The target is acyl carrier protein, with the sequence: MALSKEEILTGLAEIINEVAGIPTSDVQPEKSFTDDLDVDSLSMVEVVVAAEEKFGVRIPDDEVKNLKTVGDAVDYIANATVSA

The starting design is a 67-residue minibinder: SNPAEARFIAYTKVGKDLIRRTRRRLKNGEPPTLDDVMDPDWSDDERELAKELAPEIIRRLKRRAAQ

Here is the predicted structure of the unmutated complex.
Amino acid sequence: MALSKEEILTGLAEIINEVAGIPTSDVQPEKSFTDDLDVDSLSMVEVVVAAEEKFGVRIPDDEVKNLKTVGDAVDYIANATVSA
Amino acid sequence: SNPAEARFIAYTKVGKDLIRRTRRRLKNGEPPTLDDVMDPDWSDDERELAKELAPEIIRRLKRRAAQ
């Protein structure tokens, strides 16, 4: 049973708001975590841990560098839930 | 480059572990001290990185838990 990308985006926006205080309305697929949302490195790791727990996925440490935009993270999580 | 990539991976690994351990202690009502969140199996490099990261991780998570 795969989560929709819309459900994943909504959940990520909640996580990013809780970790970094960024309004959920600013969290859109095209936004860069660092350049657009100003999520620092430590907050990024917190977001990843929270996302793994919320969505029941594992995000390998070497894949985290590839998650440059919110959409990258949504796509990764969507694929990971389908493969389960 | 490979050295920068290796540093990023170690940062992420150690950071995740510290976050998980700190959250677990806070959930259980236990104080998350530096010694308590360290992994005895970390390499010397990972241990030094953890000492750099843990104070800020602990501070952030304690603050968030108090909200």

All structures and effects on binding described here are computational predictions, not measurements.

Against the target, the binder swaps I19Y and E56L make for a worse predicted binder than the starting design. In helix 1, Ile19 lies against target Val45, Glu46 and Val49. Tyrosine gives up Val49, reaches target Leu42, and forms hydrogen bonds to the Leu42 backbone and to Glu46. In helix 2, Leu56 meets target Leu42 as Glu56 does, and binder Ile9 gains contact with target Asp61. The added hydrogen bonds bring no net benefit, though either swap could be responsible, and the starting design remains the current lead.

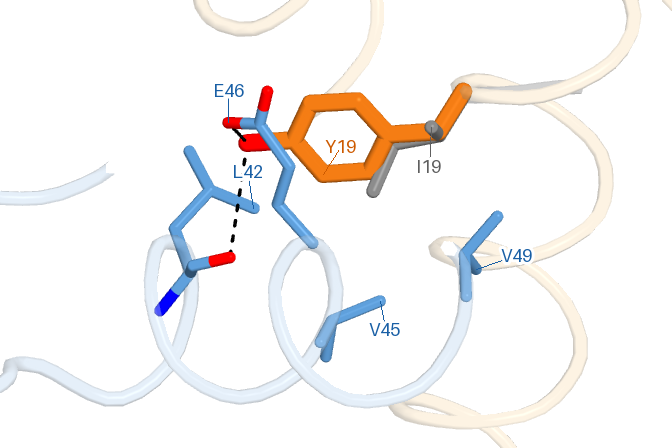
I19Y beside target Leu42, Val45, Glu46 and Val49, with the old side chain gray, the new one orange and target residues blue. Here and below, any dashes link polar atoms that lie close in one sampled model; the text follows the consensus of the predictions, so the two can differ.

The helix 1 pair T12V and K16Y is predicted to strongly disfavor complex formation. Binder Lys16 runs along target Val45 and Val49, forms salt bridges with Glu52 and Asp61, and hydrogen-bonds to the Ile59 backbone. Tyrosine retains only Val49. Binder Val12 stays against target Asp61 but trades Val64 for Val45, while binder Ile9 shifts from target Asp62 to Lys65. Removing a positive charge from between acidic side chains is the likeliest cause of the drop.

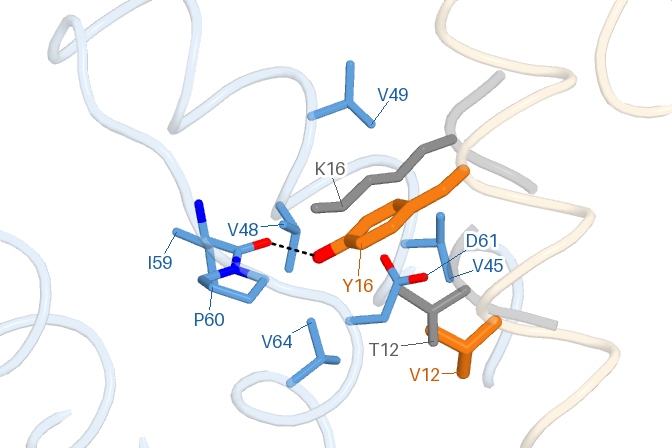
K16Y and T12V with target residues including Val45, Val49, Ile59, Asp61 and Val64.

With I9V and I19Q, predicted binding comes out weaker than for the current lead. The shorter Val9 preserves the contact with target Asp62. Gln19 keeps target Glu46 and Val49 but loses Val45, and binder Tyr11 loses its hydrogen bond to the backbone of target Leu42. A polar amide may suit this valine-rich surface less well than isoleucine does, although a cost at position 9 cannot be excluded.

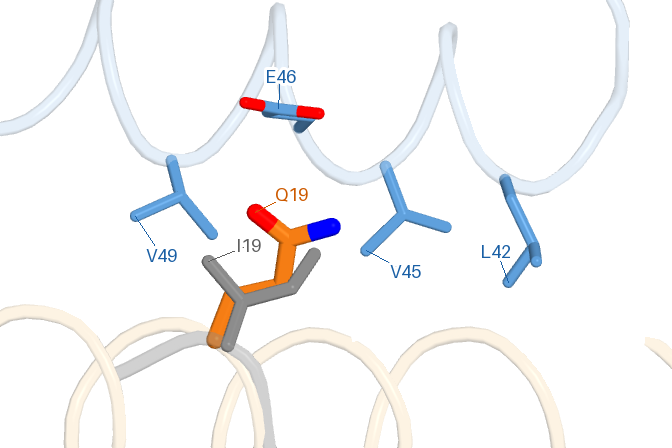
I19Q with target Leu42, Val45, Glu46 and Val49.

F8I with K16R makes for a far worse modelled binder. Phe8, in helix 1, covers target Val64 and Lys65, whereas isoleucine reaches only Lys65. Arg16 loses target Val45 but keeps the salt bridges to Glu52 and Asp61 and the hydrogen bond to Ile59. These modest changes do not readily explain so large a drop. The ring at position 8 may matter, the bulkier guanidinium group may fit less well than the lysine amine, or both.

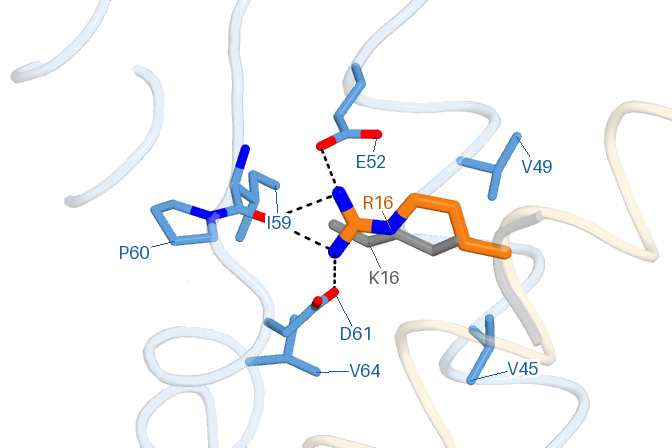
K16R with target residues including Val45, Val49, Glu52, Ile59 and Asp61.

Together, F8D and K16N are expected to disfavor complex formation by a wide margin. The mutant cannot be placed reliably on the target, so its contacts are unknown. On chemical grounds, aspartate is a poor substitute for a ring lying against target Val64, and the short, neutral asparagine cannot reproduce the salt bridges from binder Lys16 to target Glu52 and Asp61.

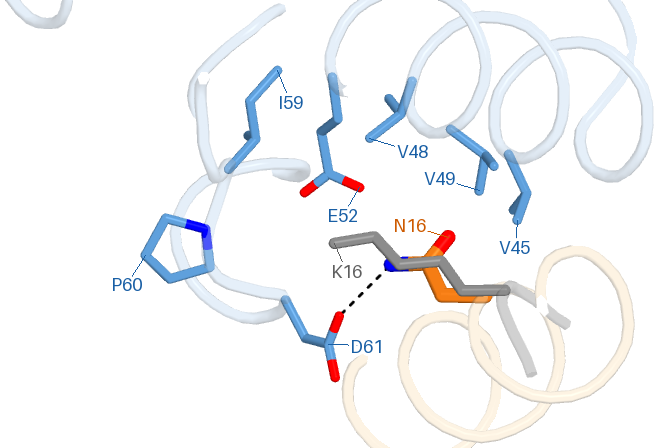
K16N with target residues including Val49, Glu52, Ile59 and Asp61.

With R20V and L61R, computed binding is weaker than for the current lead. Arg20, a turn beyond Lys16 in helix 1, also forms a salt bridge with target Glu52, while valine only grazes target Val49. Binder position 61, in helix 2, has marginal contact with target Glu46 as either leucine or arginine. The lost salt bridge is the more plausible cause, since the new arginine forms none to compensate.

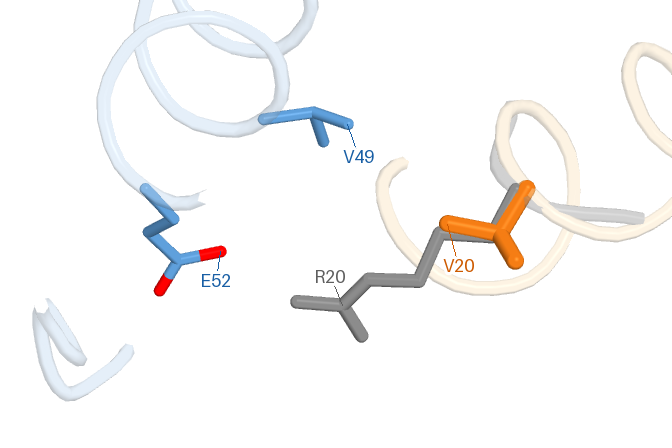
R20V with target Val49 and Glu52.

F8Y and Y11F make for an essentially unchanged predicted binder, and neither is kept. Tyr8 covers target Val64 and Lys65 as phenylalanine does. At position 11 in helix 1, removing the hydroxyl removes the hydrogen bond to the target Leu42 backbone, but the ring rests against Ser41, Leu42 and Val45. Unless the swaps offset each other, the rings seem to matter more than a hydroxyl at either position.

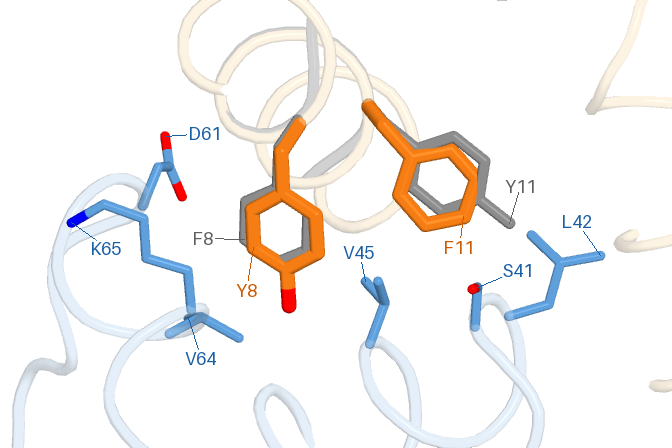
Y11F and F8Y with target Ser41, Leu42, Val45, Asp61, Val64 and Lys65.

F8Y combined with R64Y is predicted to disfavor complex formation. Tyr8 again preserves the contacts with target Val64 and Lys65. Binder Arg64, in helix 2, forms a salt bridge with target Glu46 and a hydrogen bond to the backbone of target Val19, and tyrosine leaves only a faint contact with Val19. Because F8Y appears tolerated in the preceding mutant, the loss probably comes from removing the arginine.

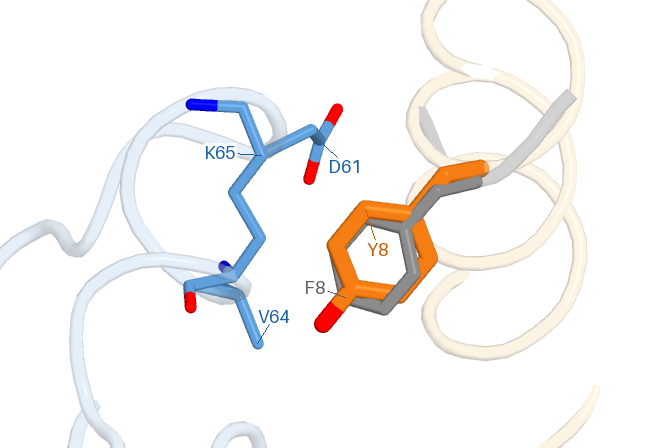
F8Y with target Asp61, Val64 and Lys65.

With I9K and E56D, modelled binding comes out weaker than for the current lead. Lys9 keeps target Asp62 and adds Asp61, but forms a salt bridge with neither. Asp56 still meets target Leu42. The contacts do not account for the decline, but they illustrate that placing a lysine near acidic residues does not guarantee an ion pair.

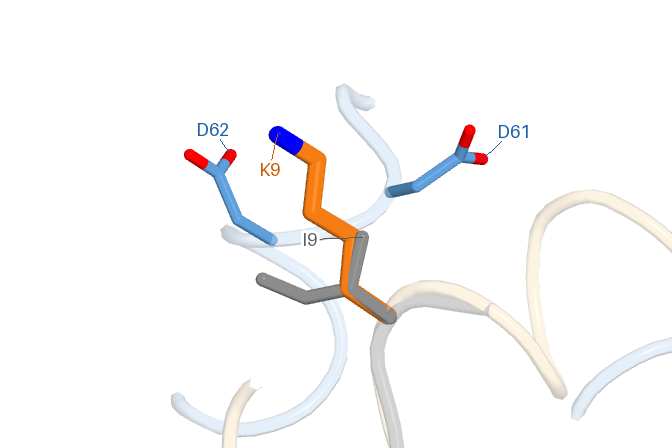
I9K with target Asp61 and Asp62.

K13Y and I57Y make for a worse binder in the prediction. Position 13 of helix 1 only skims target Asp61 with either side chain. In helix 2, Ile57 lies against target Leu42, whereas the larger tyrosine lies against Glu46. Contacts added elsewhere, including binder Tyr11 with target Leu42 and binder Arg23 with target Ala50, do not rescue the mutant. Giving up the aliphatic pairing of Ile57 with Leu42 may be the cost.

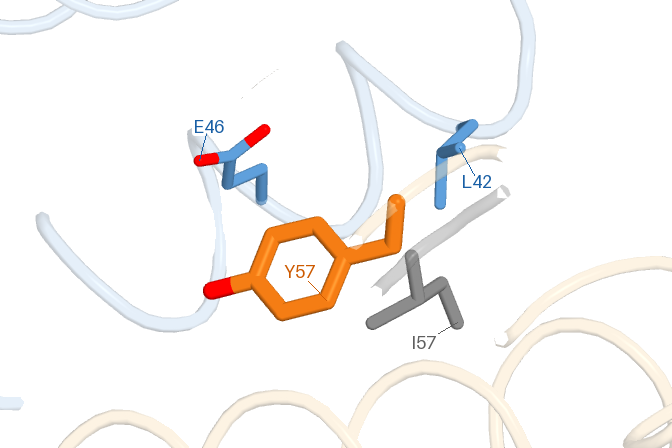
I57Y with target Leu42 and Glu46.

T12V with R23Q is predicted to favor complex formation, and this mutant becomes the current lead. Valine is close to threonine in shape, with a methyl in place of the hydroxyl, and keeps the contacts with target Asp61 and Val64. Farther along helix 1, Gln23 gives up the arginine's salt bridge to target Glu53 and only brushes Val49. Binder Ile9 gains target Asp61, and binder Tyr11 gains target Leu42. A more nonpolar surface against Val64 could explain the gain, but neither swap is tested alone. The result also suggests that K16Y is the main liability in its earlier pairing with T12V.

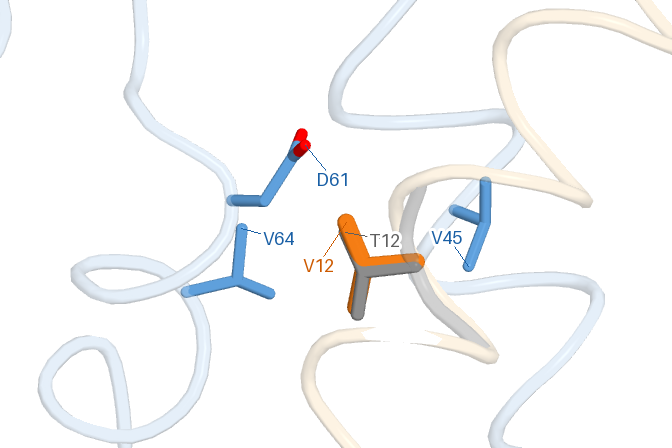
T12V with target Val45, Asp61 and Val64.

With I57Y and R60I, predicted binding comes out far weaker than for the current lead. In that lead, Arg60 of helix 2 forms salt bridges with target Asp40 and Glu46, hydrogen-bonds to Ser43 and lies along Leu42. Isoleucine retains only a glancing contact with Leu42. Tyr57 again moves from target Leu42 to Glu46, now with a hydrogen bond, and binder Glu56 also loses Leu42. The drop exceeds that of the earlier I57Y mutant, which suggests an important role for the polar network around Arg60.

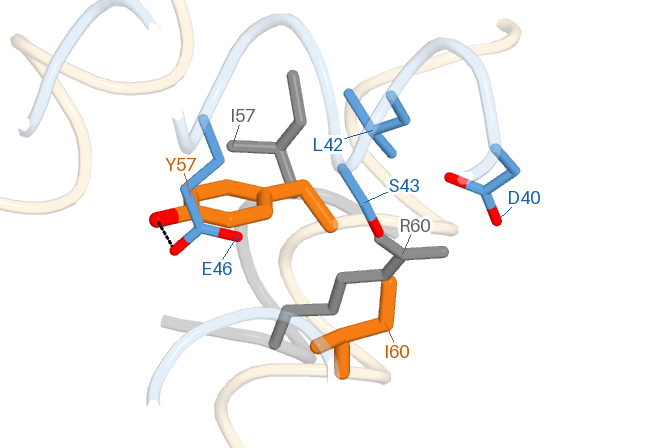
R60I and I57Y with target Asp40, Leu42, Ser43 and Glu46.

Against the target, K16F and R20V make for a worse computed binder. Phe16 sits against target Val48, Val49 and Glu52, and Val20 against Val49. The salt bridges to target Glu52 and Asp61 disappear, along with the hydrogen bond to the Ile59 backbone. Nonpolar side chains can evidently find contacts here, but these appear not to repay the loss of partners for the target's carboxylates.

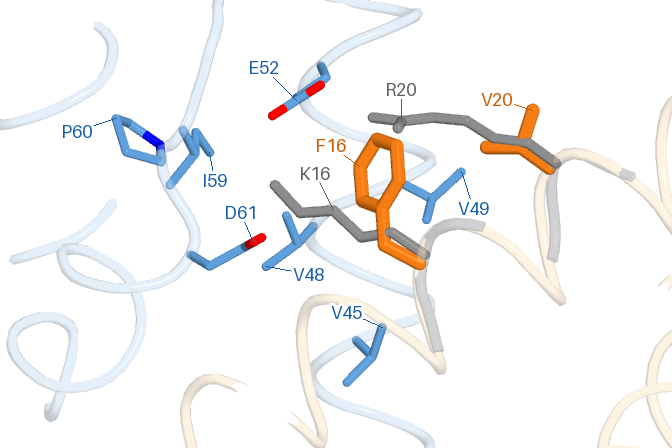
K16F and R20V with target residues including Val48, Val49, Glu52, Ile59 and Asp61.

Y11F and D41S are expected to leave complex formation about unaffected, and the current lead stands. Phe11 keeps target Ser41, Leu42 and Val45 without the backbone hydrogen bond, again suggesting that the ring does most of the work. Binder position 41 lies in a loop and has no persistent contact with the target as either aspartate or serine.

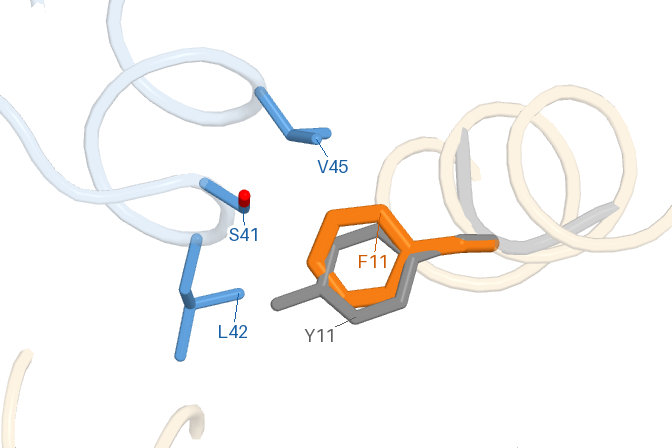
Y11F with target Ser41, Leu42 and Val45.

With F8E and R60L, modelled binding is weaker than for the current lead. Glu8 loses target Val64 and scarcely reaches Lys65, forming no salt bridge despite its opposite charge. Leu60 retains none of the arginine's contacts with target Asp40, Leu42, Ser43 and Glu46, although binder Arg64 regains its hydrogen bond to the target Val19 backbone. Each swap removes interactions, so both may contribute.

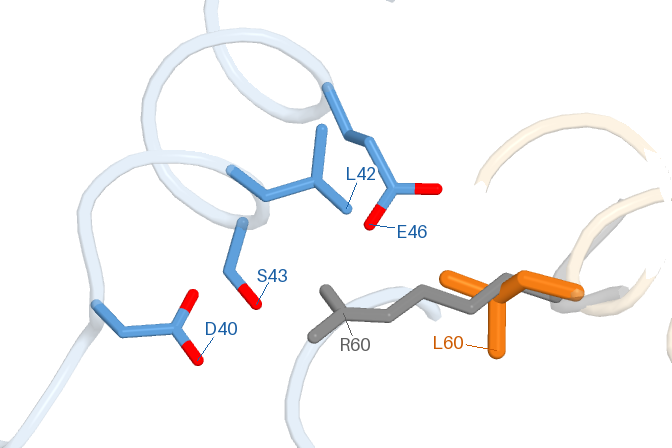
R60L with target Asp40, Leu42, Ser43 and Glu46.

V12N and I57V make for a worse predicted binder. Asn12 still meets target Asp61 and Val64, and Val57 still meets target Leu42, so the contact partners alone do not explain the result. An amide may suit position 12 less well than the compact, branched valine or threonine, and shortening Ile57 may loosen its fit against the target.

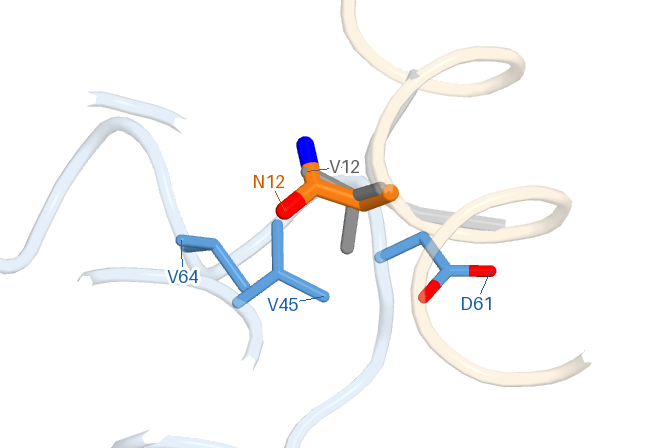
V12N with target Val45, Asp61 and Val64.

K16A with I57L is computed to strongly disfavor complex formation. Alanine hardly reaches target Val45 and Val49 and loses the polar interactions with Glu52, Asp61 and Ile59. Leu57 keeps target Leu42 and adds Glu46, while binder Arg20 now lies near the like-charged target Arg58. Truncating the lysine is the probable main cause, consistent with the decline of every mutant that replaces it.

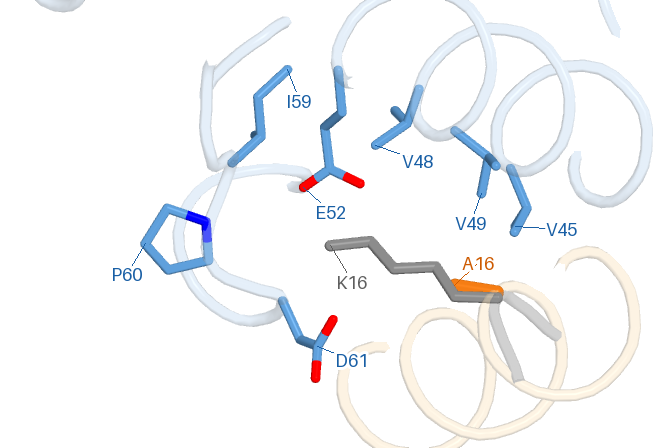
K16A with target residues including Val45, Val49, Glu52, Ile59 and Asp61.

With D36S and D41N, predicted binding comes out stronger than for the current lead, and both swaps are carried forward. Both are binder loop positions with no lasting target contact before or after, so direct contacts do not explain the gain. Removing negative charge may reduce long-range repulsion from this acidic target, or the swaps may alter the loop's preferred shape. The earlier D41S mutant shows no gain, however, so removing a loop charge is not always sufficient.

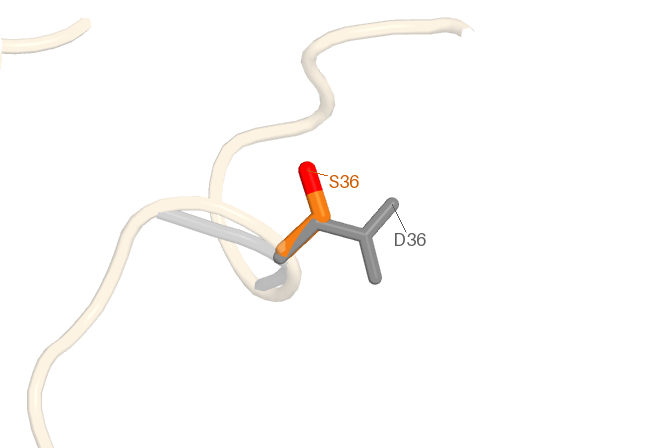
D36S in the binder loop, with no target residue near enough to be drawn.

Y11F and L49T make for a predicted binder about equal to the current lead, and neither is adopted. Phe11 once more holds target Ser41, Leu42 and Val45 while giving up the hydrogen bond to the Leu42 backbone. Binder position 49, in helix 2, does not consistently engage the target as either leucine or threonine, which fits its apparent tolerance of the change.

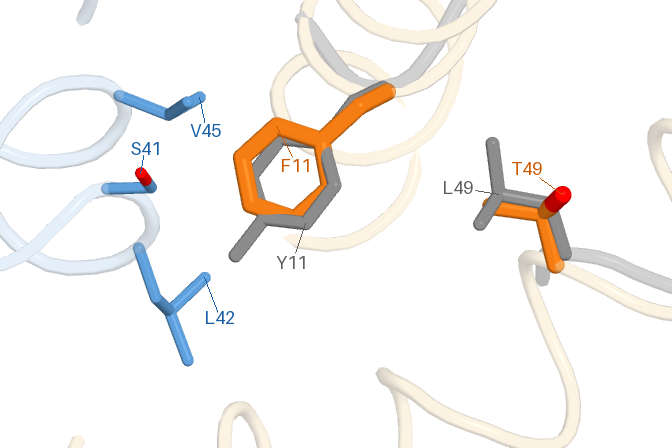
Y11F and L49T with target Ser41, Leu42 and Val45.

The best design overall carries T12V, R23Q, D36S and D41N. It is predicted to bind far better than the starting design, and its interface is modelled with confidence. Its sequence is: SNPAEARFIAYVKVGKDLIRRTQRRLKNGEPPTLDSVMDPNWSDDERELAKELAPEIIRRLKRRAAQ

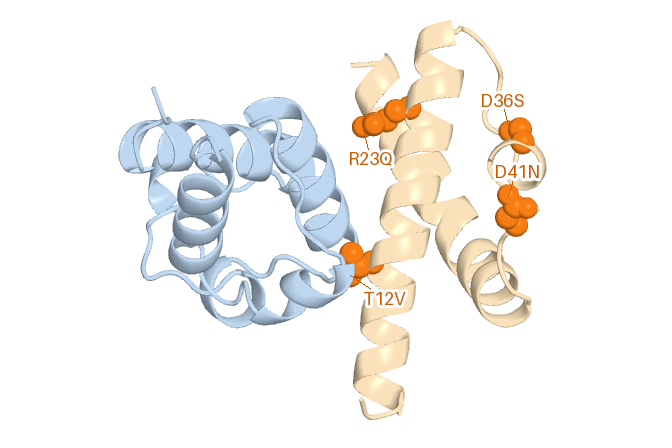
The final complex, with the target pale blue, the binder pale orange and side chains that differ from the start shown as orange spheres.

The predictions favor a binder that covers the target's nonpolar Leu42, Val45, Val49 and Val64 and supplies positive charges to the acidic residues around them. Because all swaps are made in pairs, the preferences at individual positions are inferences. On helix 1, the best supported is lysine at position 16, whose chain crosses target Val49 and whose amine reaches Glu52, Asp61 and the Ile59 backbone. Binder Arg20 reinforces the pairing with target Glu52. Positions 8 and 11 favor aromatic rings, with phenylalanine or tyrosine apparently acceptable, position 12 a compact branched residue such as valine, and positions 9 and 19 isoleucine. Binder Glu5 pairs with target Lys65 but is never varied.

On helix 2, the predictions favor Arg60 facing target Asp40, Ser43 and Glu46, Arg64 facing target Glu46, and Ile57 against target Leu42, with Glu56 alongside. The salt bridge from binder position 23 appears dispensable, and neutral residues at loop positions 36 and 41 are favored together over aspartates. The changes to avoid are replacing binder Lys16, Arg20, Arg60 or Arg64, removing the ring at position 8, and putting tyrosine at positions 19 or 57 or an amide at positions 12 or 19, since every mutant containing one of these is predicted to bind less well.